# Fitting a helical minibinder to CheD

The site on CheD, a probable chemoreceptor glutamine deamidase from Thermococcus kodakarensis, poses a problem of mixed chemistry. Its loops and strands place exposed backbone next to aromatic, aliphatic and charged side chains. A helical binder has to cover this uneven surface while compensating for the water it strips from polar groups.

All structures and binding effects described here are inferred by computation, not observed in experiments.

Target sequence: MEVKVGIGDYAVAKKTGIISTYGLGSCVGITLYDRLNRVGGLLHALLPESARYGGRGNPAKYVDTGLELLIKDMMKLGASPRRLEAKLFGGAHMFTNVSNENLMVGKKNVEVAKRELKKRGIRLVAEDTGGKGGRTIYLDVSTGKVRMRKVSNGKVIEAVF

Starting binder, 71 residues: QIEELEKQVRKIMDDIQKKLKTGAFEKLLKKNPFKAIEKVIIIFEKANSLLEEGPTEEDVKQLKELYDSLQ

Predicted structure:
């Protein structure tokens, strides 16, 4: 079964299933996985920090509060925080030749994601971030592997992490 | 039919990119910078998702409505 995660949302699953999110641009997709318990989660975060960006609406919209929700729900499925490993995707710069710094959210999303993972002692074991292409990712909950599909110059690039 | 819907999605993305480059959105970005930026990001993320999944007529209608709300 595939569970599709939309913008500013997250999902968790245990043992089996695919958790996916489509078309990551400047947003980040963060996967967490507990290999022993086979608990996986995926967050599609839009903005870096809830406090800096108004802090309103769905907490999953922000990297910091969204990661907290993701971890909490994974623990409810039996994940151990000590065993979580992270993979990070997205954070592209989608607006070429635009000088407005407020549109450079992709880089900031990646920076905040790494900071928040480090703060919580969660090891970042793989990443594909930055650049200019959109990304789609699929977390296989049974294995913890993430298949990524990236569009660059009209060509599809696929990789497994 | 799906190919035509994909063209419409790409047209919205291209139009936003062009307006950002030419400064047509400057008043909007100055007035409500965080809210306007959030909308632009959401439109692009939704458009990317639709191009990957295959958009429906309803999807494109909703995307156009969201784009129109940028004013």
């Amino acid at each position: 079964m595939e569970v599709k995660v939309g913008i500013g949302d997250y999902a968790v699953a245990k043992k089996t299933g695919i958790i996916s999110t489509y078309g990551l641009g400047s947003c980040v997709g963060i996967t967490l996985y507990d290999r022993l318990n086979r608990v996986g989660g995926l967050l599609h975060a839009l903005l870096p920090e809830s406090a800096r960006y108004g802090g309103r609406g769905n907490p999953a919209k922000y990297v910091d509060t969204g990661l907290e929700l993701l971890i909490k729900d994974m623990m409810k499925l039996g994940a151990s925080p000590r065993r979580l490993e992270a993979k990070l995707f997205g954070g592209a710069h989608m607006f070429t030749n635009v000088s407005n710094e407020n549109l450079m959210v992709g880089k900031k999303n990646v920076e905040v994601a790494k900071r928040e993972l480090k703060k919580r002692g969660i090891r970042l074991v793989a990443e594909d971030t930055g650049g200019k292409g959109g990304r789609t990712i699929y977390l296989d909950v049974s294995t913890g592997k993430v298949r990524m599909r990236k569009v660059s110059n009209g060509k599809v690039i696929e990789a497994v992490f | 039919q799906i190919e035509e819907l994909e063209k419409q999605v790409r047209k919205i993305m291209d139009d936003i990119q062009k307006k950002l480059k030419t400064g047509a959105f400057e008043k909007l970005l100055k007035k409500n910078p965080f809210k306007a930026i959030e909308k632009v990001i959401i439109i692009f993320e939704k458009a990317n998702s639709l191009l990957e999944e295959g958009p429906t007529e309803e999807d494109v209608k909703q995307l156009k409505e969201l784009y129109d709300s940028l004013q």

Each variant is made from, and compared with, the reference, meaning the best design so far. Its mutations are carried forward only if it becomes the new reference.

## The edges near target Lys61 and Tyr22

Binding to CheD is examined for E38M/E53Y, and the predicted result is a loss relative to the starting design. In the reference, binder Glu38 and Glu53, both on helix 3, form salt bridges with target Lys61 and Lys4, respectively. Neutral replacements give up that charge pairing, but the variant cannot be placed reliably, and neither mutation can be blamed alone.

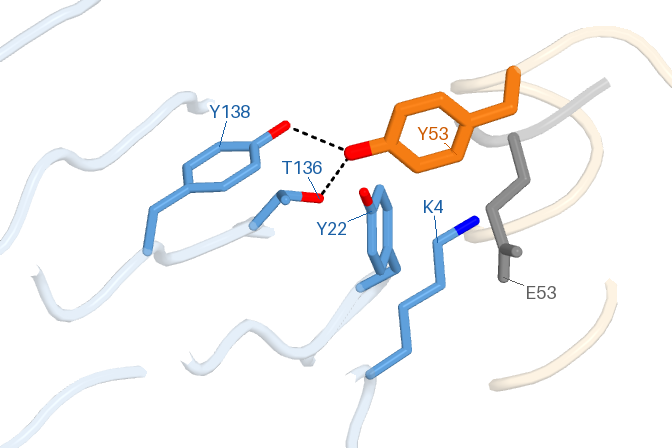
E53Y near target Lys4 and Tyr22, with the old side chain gray, the new one orange and target residues blue. Dashes in these pictures mark polar contacts in a single prediction; the text goes by what most predictions agree on, which may be fewer bonds.

Modeling suggests that, upon F34L/E38D, the binder loses affinity. Binder Phe34 ordinarily rests against target Tyr53, while Glu38 reaches target Leu46 and Lys61. Aspartate keeps the charge with less reach, and leucine lacks the aromatic face. Either could matter, although the variant's position is uncertain.

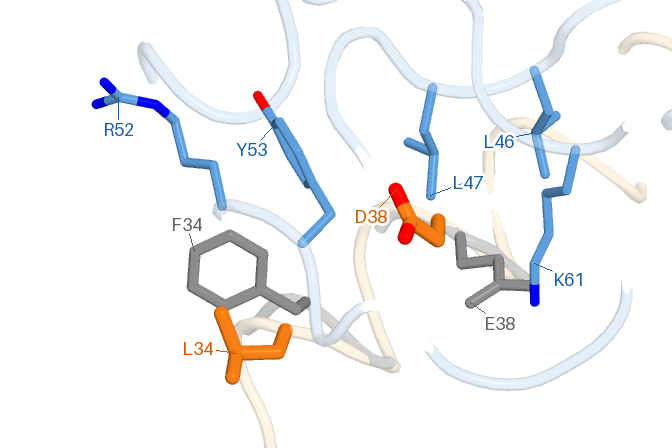
F34L/E38D laid onto the reference pose, near target Leu46, Tyr53 and Lys61.

The predicted consequence of K21E/E38I/N48M/S49D is weakened binding. In the reference, binder Lys21 grazes target Thr96 to Val98, and binder Asn48 and Ser49 lie against target Gly23 and Tyr22. The variant moves charges around and removes the partner of target Lys61, but yields no dependable structure to show which change matters.

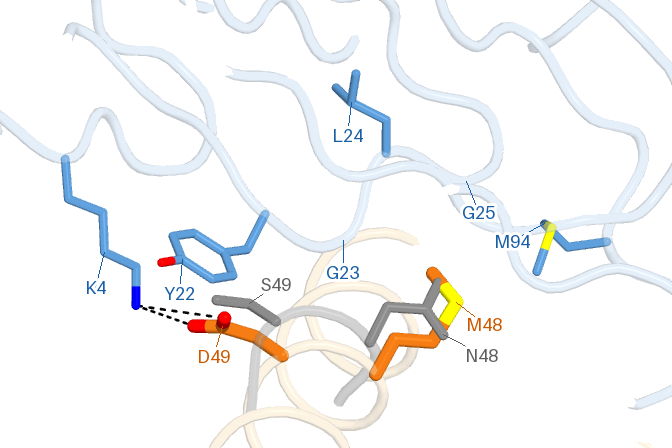
N48M/S49D beside target Tyr22, Gly23 and Met94.

For Q17V/E38T/I42Y/E45I, the computed result is a large loss of binding. Binder Glu45 normally hydrogen-bonds to the backbone of target Gly25, Ser26 and Cys27, and binder Gln17 to target Thr96. Hydrocarbon side chains can do neither, while binder Tyr42 adds bulk where isoleucine meets target Leu46. With no firm pose, lost hydrogen bonding is only a plausible cause.

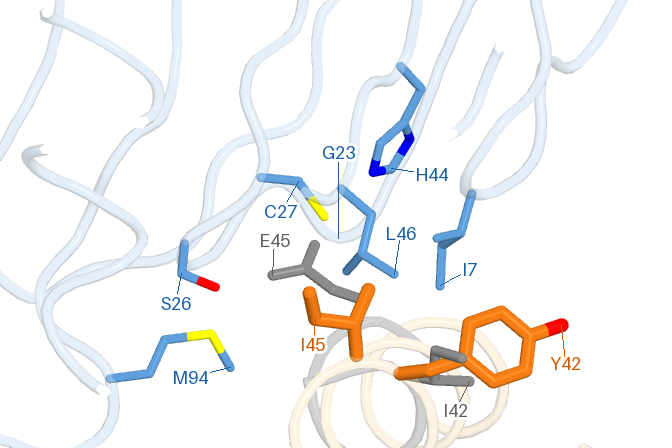
E45I/I42Y among target Ile7, Ser26, Cys27 and Leu46.

Upon K18E/F34P/I41V/K46R, the binder retains about the same modeled affinity, and the reference stands. Binder Pro34 still meets target Tyr53, and Val41 keeps isoleucine's contacts with target Leu46 and Val105. Binder position 18 stays clear of the target, and position 46 only brushes target Ile7. Such similar packing is consistent with parity.

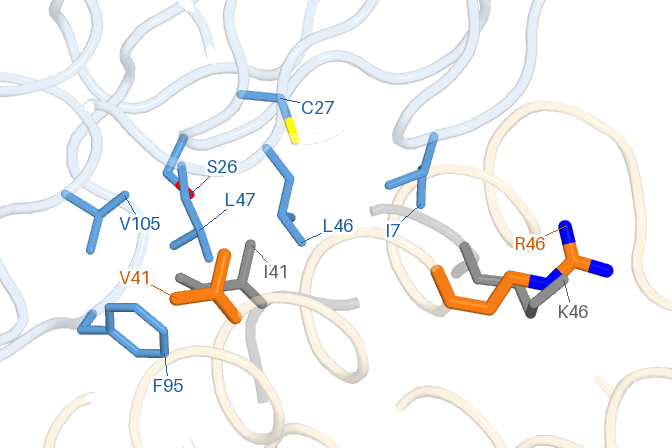
I41V/K46R with target Ile7, Leu46 and Val105.

## The target's Phe95 loop and its surroundings

The predicted consequence of Q17N/L20V/F44M/E52A is strengthened binding, and this variant becomes the reference. On helix 1, binder Val20 adds target Val98 to its contacts with Phe95 and Leu103, and binder Ile16 now reaches Phe95. Flexible Met44 on helix 3 covers target Met94 as well as Phe95. A better fit around this nonpolar loop may outweigh the hydrogen bond to target Thr96 lost at position 17 and the salt bridge to target Arg149 lost at position 52.

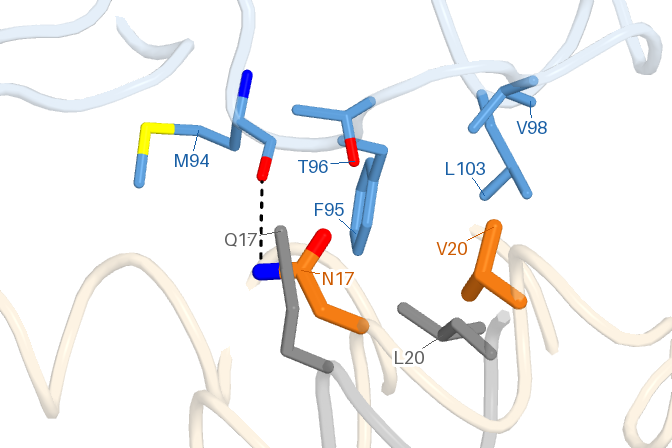
L20V/Q17N against target Phe95, Thr96, Val98 and Leu103.

Binding is examined for I41S/E45F/N48L/E53Y, and the prediction is a large loss, with no trustworthy placement. Serine offers little nonpolar surface where binder Ile41 meets target Leu46 and Val105. Phenylalanine at binder position 45 brings a bulky ring and no hydrogen-bonding atoms to the target backbone. Both look like mismatches of polarity, though the other mutations may contribute.

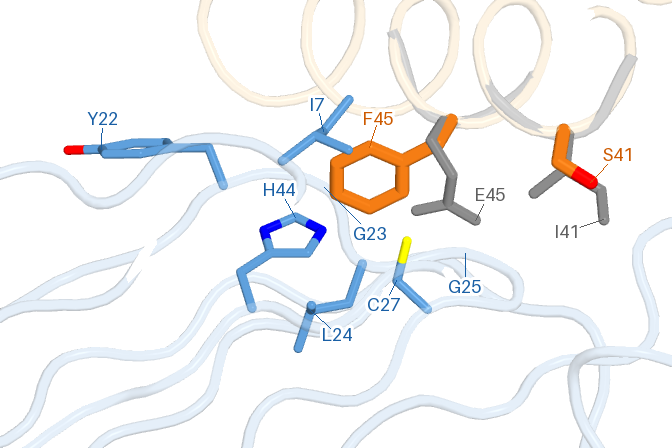
E45F/I41S laid onto the reference pose, near target Ile7, Gly25 and Cys27.

Modeling suggests that V20T/E38G/M44V/N48S costs the binder much of its affinity. Binder Thr20 introduces a hydroxyl where valine sits among nonpolar groups, and Val44 lacks methionine's reach toward target Met94. Gly38 gives up the salt bridge to target Lys61 and may loosen the binder's helix. These readings are tentative because the bound arrangement is unresolved.

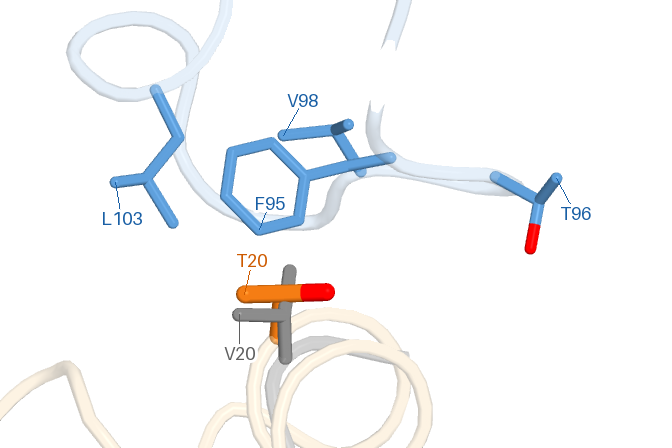
V20T beside target Phe95, Val98 and Leu103.

## The backbone from target Gly23 to Cys27

The expected consequence of E45D/S49Q is weakened binding. Binder Asp45 keeps hydrogen bonds to the backbone of target Ser26 and Cys27, but loses those to Gly25 and the Ser26 side chain. Binder Gln49 lies against target Tyr22 without serine's backbone hydrogen bond, and binder Ala52 loses touch with that tyrosine. A less well satisfied carboxylate may be part of the cost.

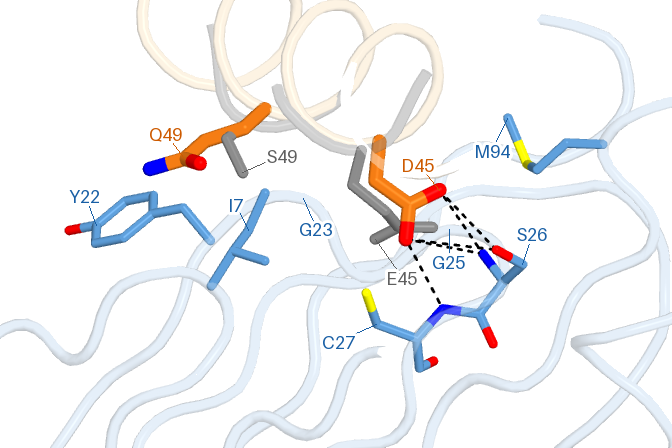
E45D/S49Q with target Tyr22, Gly25, Ser26 and Cys27.

For E38L/E45N/A47G/N48V, the computed result is a gain in binding, and all four mutations are carried forward. Binder Asn45 hydrogen-bonds to target Ser26 and Cys27 and touches Leu46; its neutral amide may be cheaper to bury than a carboxylate. Binder Val48 spreads across target Gly23, Gly25 and Met94, while binder Gly47 makes no lasting contact. Leu38 keeps target Leu47 as a neighbor but forfeits the Lys61 salt bridge, which is evidently dispensable in this combination.

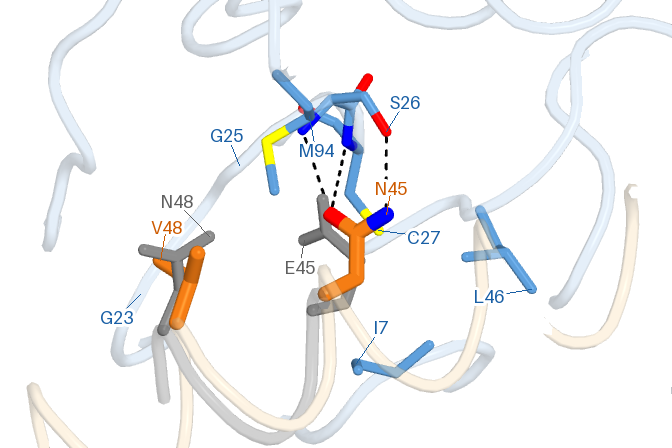
E45N/N48V among target Gly23, Ser26, Cys27 and Met94.

Modeling suggests that, upon F34P/L38E/I42S/S49Q, the binder gains affinity, making this the new reference. Binder Glu38 recovers its salt bridge with target Lys61, a likely contributor although it is not tested alone. Binder positions 34 and 42 have little contact before or after. Gln49 trades backbone hydrogen bonds with target Tyr22 and Gly23 for packing against Ile7, so S49Q appears in both a losing and a winning combination.

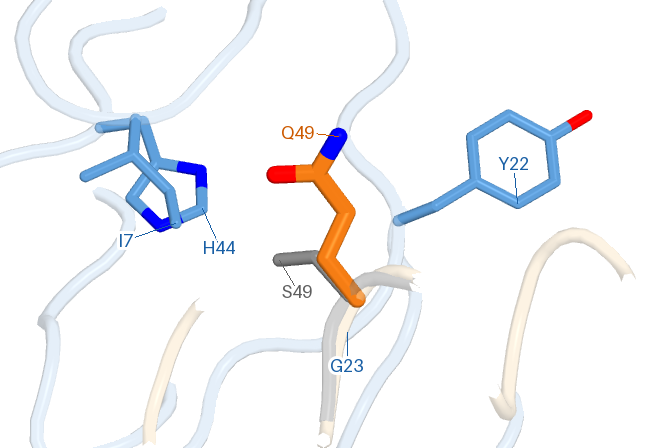
S49Q near target Ile7, Tyr22 and Gly23.

The predicted consequence of N17F/V20F/I41M/N45I is greatly weakened binding, with no convincing pose. Isoleucine cannot reproduce the hydrogen bonds of binder Asn45, which in the reference extend from target Gly25 to Cys27. The new rings on helix 1 may also crowd target Phe95, and binder Met41 changes the shape presented to target Leu46 and Val105.

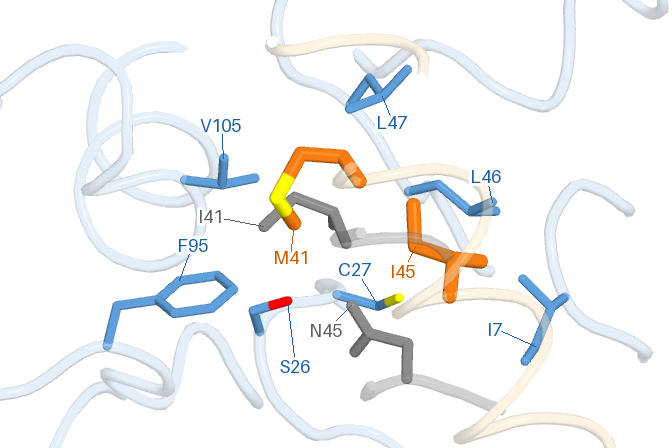
N45I/I41M with target Ser26, Cys27, Leu46 and Val105.

Binding is examined for E38M/N45Y/Q49M/E53P, and the prediction is a steep loss. Tyrosine is probably too large for the niche of binder Asn45, methionine cannot form a salt bridge with target Lys61, and proline may distort the binder's helix beside target Tyr22. No secure placement is available to separate these possibilities.

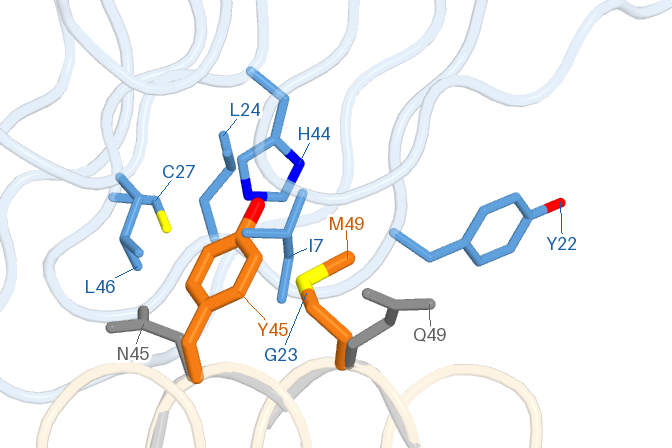
N45Y/Q49M laid onto the reference pose, near target Ile7, Tyr22 and Cys27.

## The surface spanning target Leu46 and Met94

Upon E38Y/S42T/K46N/E53D, the binder loses modeled affinity. Binder Tyr38 replaces the salt bridge to target Lys61 with a hydrogen bond, Asn46 withdraws from target Ile7, and Thr42 remains marginal. Binder Asn45 also loses its bond to target Gly25. A salt bridge from binder Asp53 to target Lys4 and a hydrogen bond from binder Gln49 to the target's Ile7 backbone apparently fail to compensate.

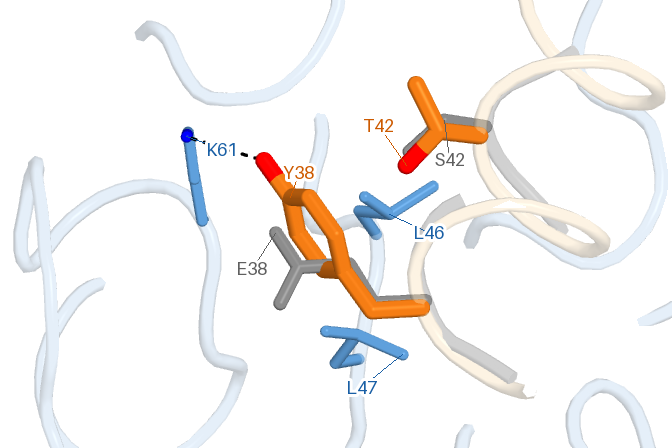
E38Y/S42T beside target Leu46, Leu47 and Lys61.

The computed consequence of N17V/V40Y/S42F/N45S is weakened binding. Binder Ser45 is polar but seemingly too short, and the hydrogen bonds to target Gly25, Ser26 and Cys27 disappear. Binder Val17 stays against target Phe95, whereas Tyr40 loses that contact. New packing of binder Phe42 against target Ile7 and Leu46 does not rescue the variant.

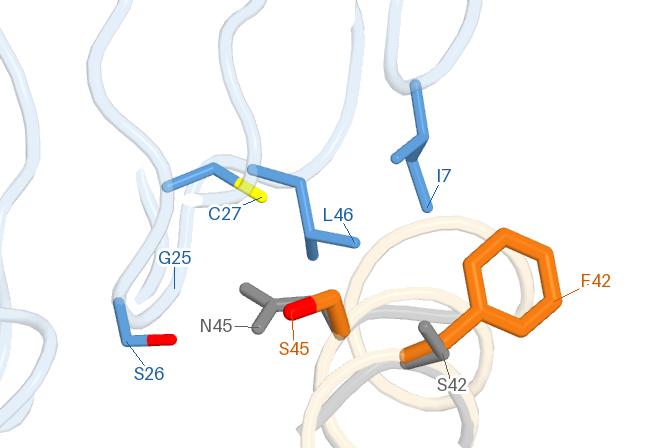
N45S/S42F among target Ile7, Ser26, Cys27 and Leu46.

For K27R/I41V/V48P/K64R, the predicted result is a large loss of binding. Neither arginine engages the target, and binder Val41 maintains its packing. Suspicion falls on binder Pro48, which keeps target Gly23 but loses Gly25 and Met94. Lacking a backbone NH, proline may also disturb helix 3.

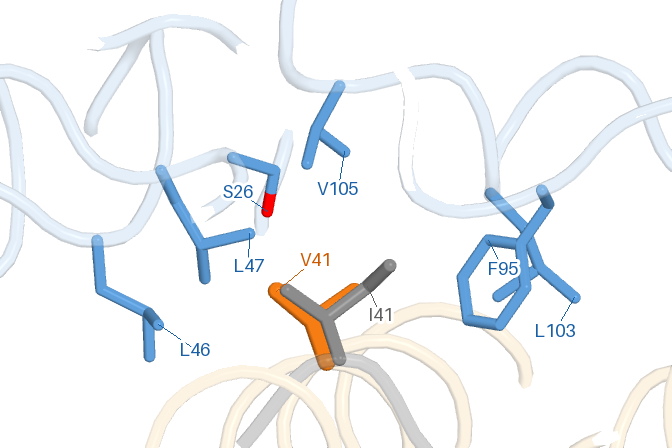
I41V with target Leu46, Leu47 and Val105.

Modeling suggests that, upon V40A/I41V, the binder gains affinity, and both mutations enter the reference. Binder Ala40 only skims target Phe95, while Val41 still meets target Leu46 and Val105. Elsewhere, binder Asn17 gains a hydrogen bond to the target's Thr96 backbone, Lys21 reaches target Val98, and Ile37 exchanges target Leu103 for Tyr53. Smaller side chains may let their neighbors settle more favorably.

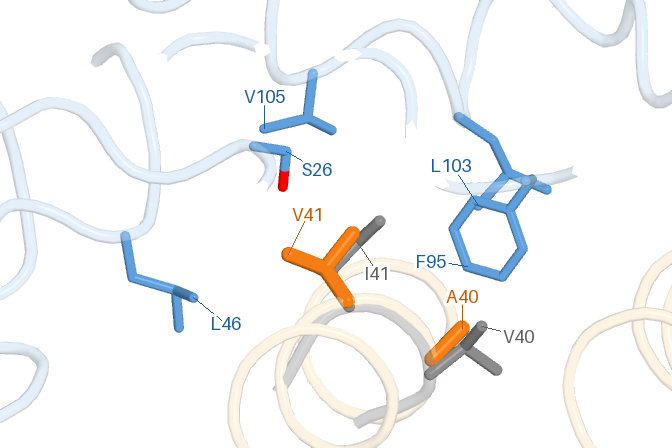
I41V/V40A near target Leu46, Phe95, Leu103 and Val105.

The expected consequence of M44W/E53H is greatly weakened binding. Binder Trp44 touches target Met94 but no longer Phe95, and His53 largely releases target Tyr22. Helix 1 also loses contacts with target Thr96, Val98 and Leu103, suggesting that the rigid indole may wedge it away from the loop.

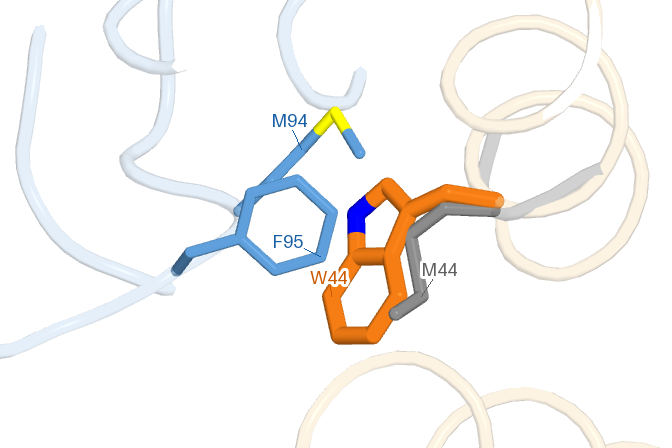
M44W beside target Met94 and Phe95.

Binding is examined for I16M/N17I/E26D/A40S, and the predicted result is a loss. Binder Met16 and Ile17 both stay against target Phe95, but isoleucine cannot keep the hydrogen bond to the Thr96 backbone, and binder Val20 parts from target Leu103. Binder positions 26 and 40 have little contact either way, so a looser hold on the loop is a reasonable explanation.

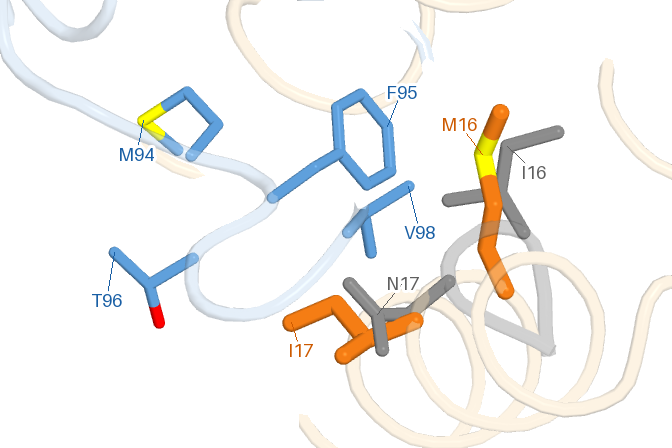
N17I/I16M with target Met94, Phe95 and Thr96.

## The interface as a whole

The best design is the variant that adds V40A/I41V, and its predicted binding is far better than that of the starting binder, with a confidently modeled interface. In all, it carries Q17N/L20V/F34P/V40A/I41V/I42S/F44M/E45N/A47G/N48V/S49Q/E52A.

Final sequence: QIEELEKQVRKIMDDINKKVKTGAFEKLLKKNPPKAIEKAVSIMNKGVQLLAEGPTEEDVKQLKELYDSLQ

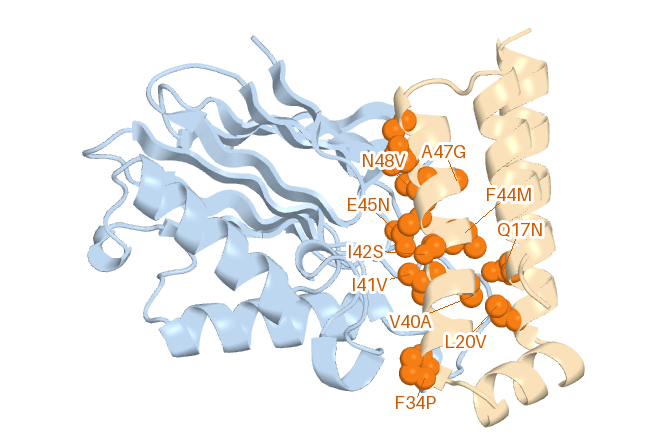
The final complex, with the target pale blue, the binder pale orange and side chains that differ from the start as orange spheres.

The predictions favor a polar anchor surrounded by nonpolar side chains of modest size. Binder position 45 supplies the anchor, preferably as an asparagine that hydrogen-bonds to the backbone of target Gly25 to Cys27. Around it, binder Val41 meets target Leu46 and Val105, and Val48 covers target Gly23, Gly25 and Met94. Target Phe95 is best enclosed by binder Ile16, Val20 and flexible Met44, with a small residue at position 40 and Asn17 bonding to the loop's backbone. At the edge, binder Glu38 pairing with target Lys61 appears helpful but not essential.

The models disfavor nonpolar, aromatic or very short residues at binder position 45, proline at 48, tryptophan at 44, and added rings at 17, 20 or 40. Because every variant combines mutations, these preferences are firmer as an overall pattern than as rules for single residues.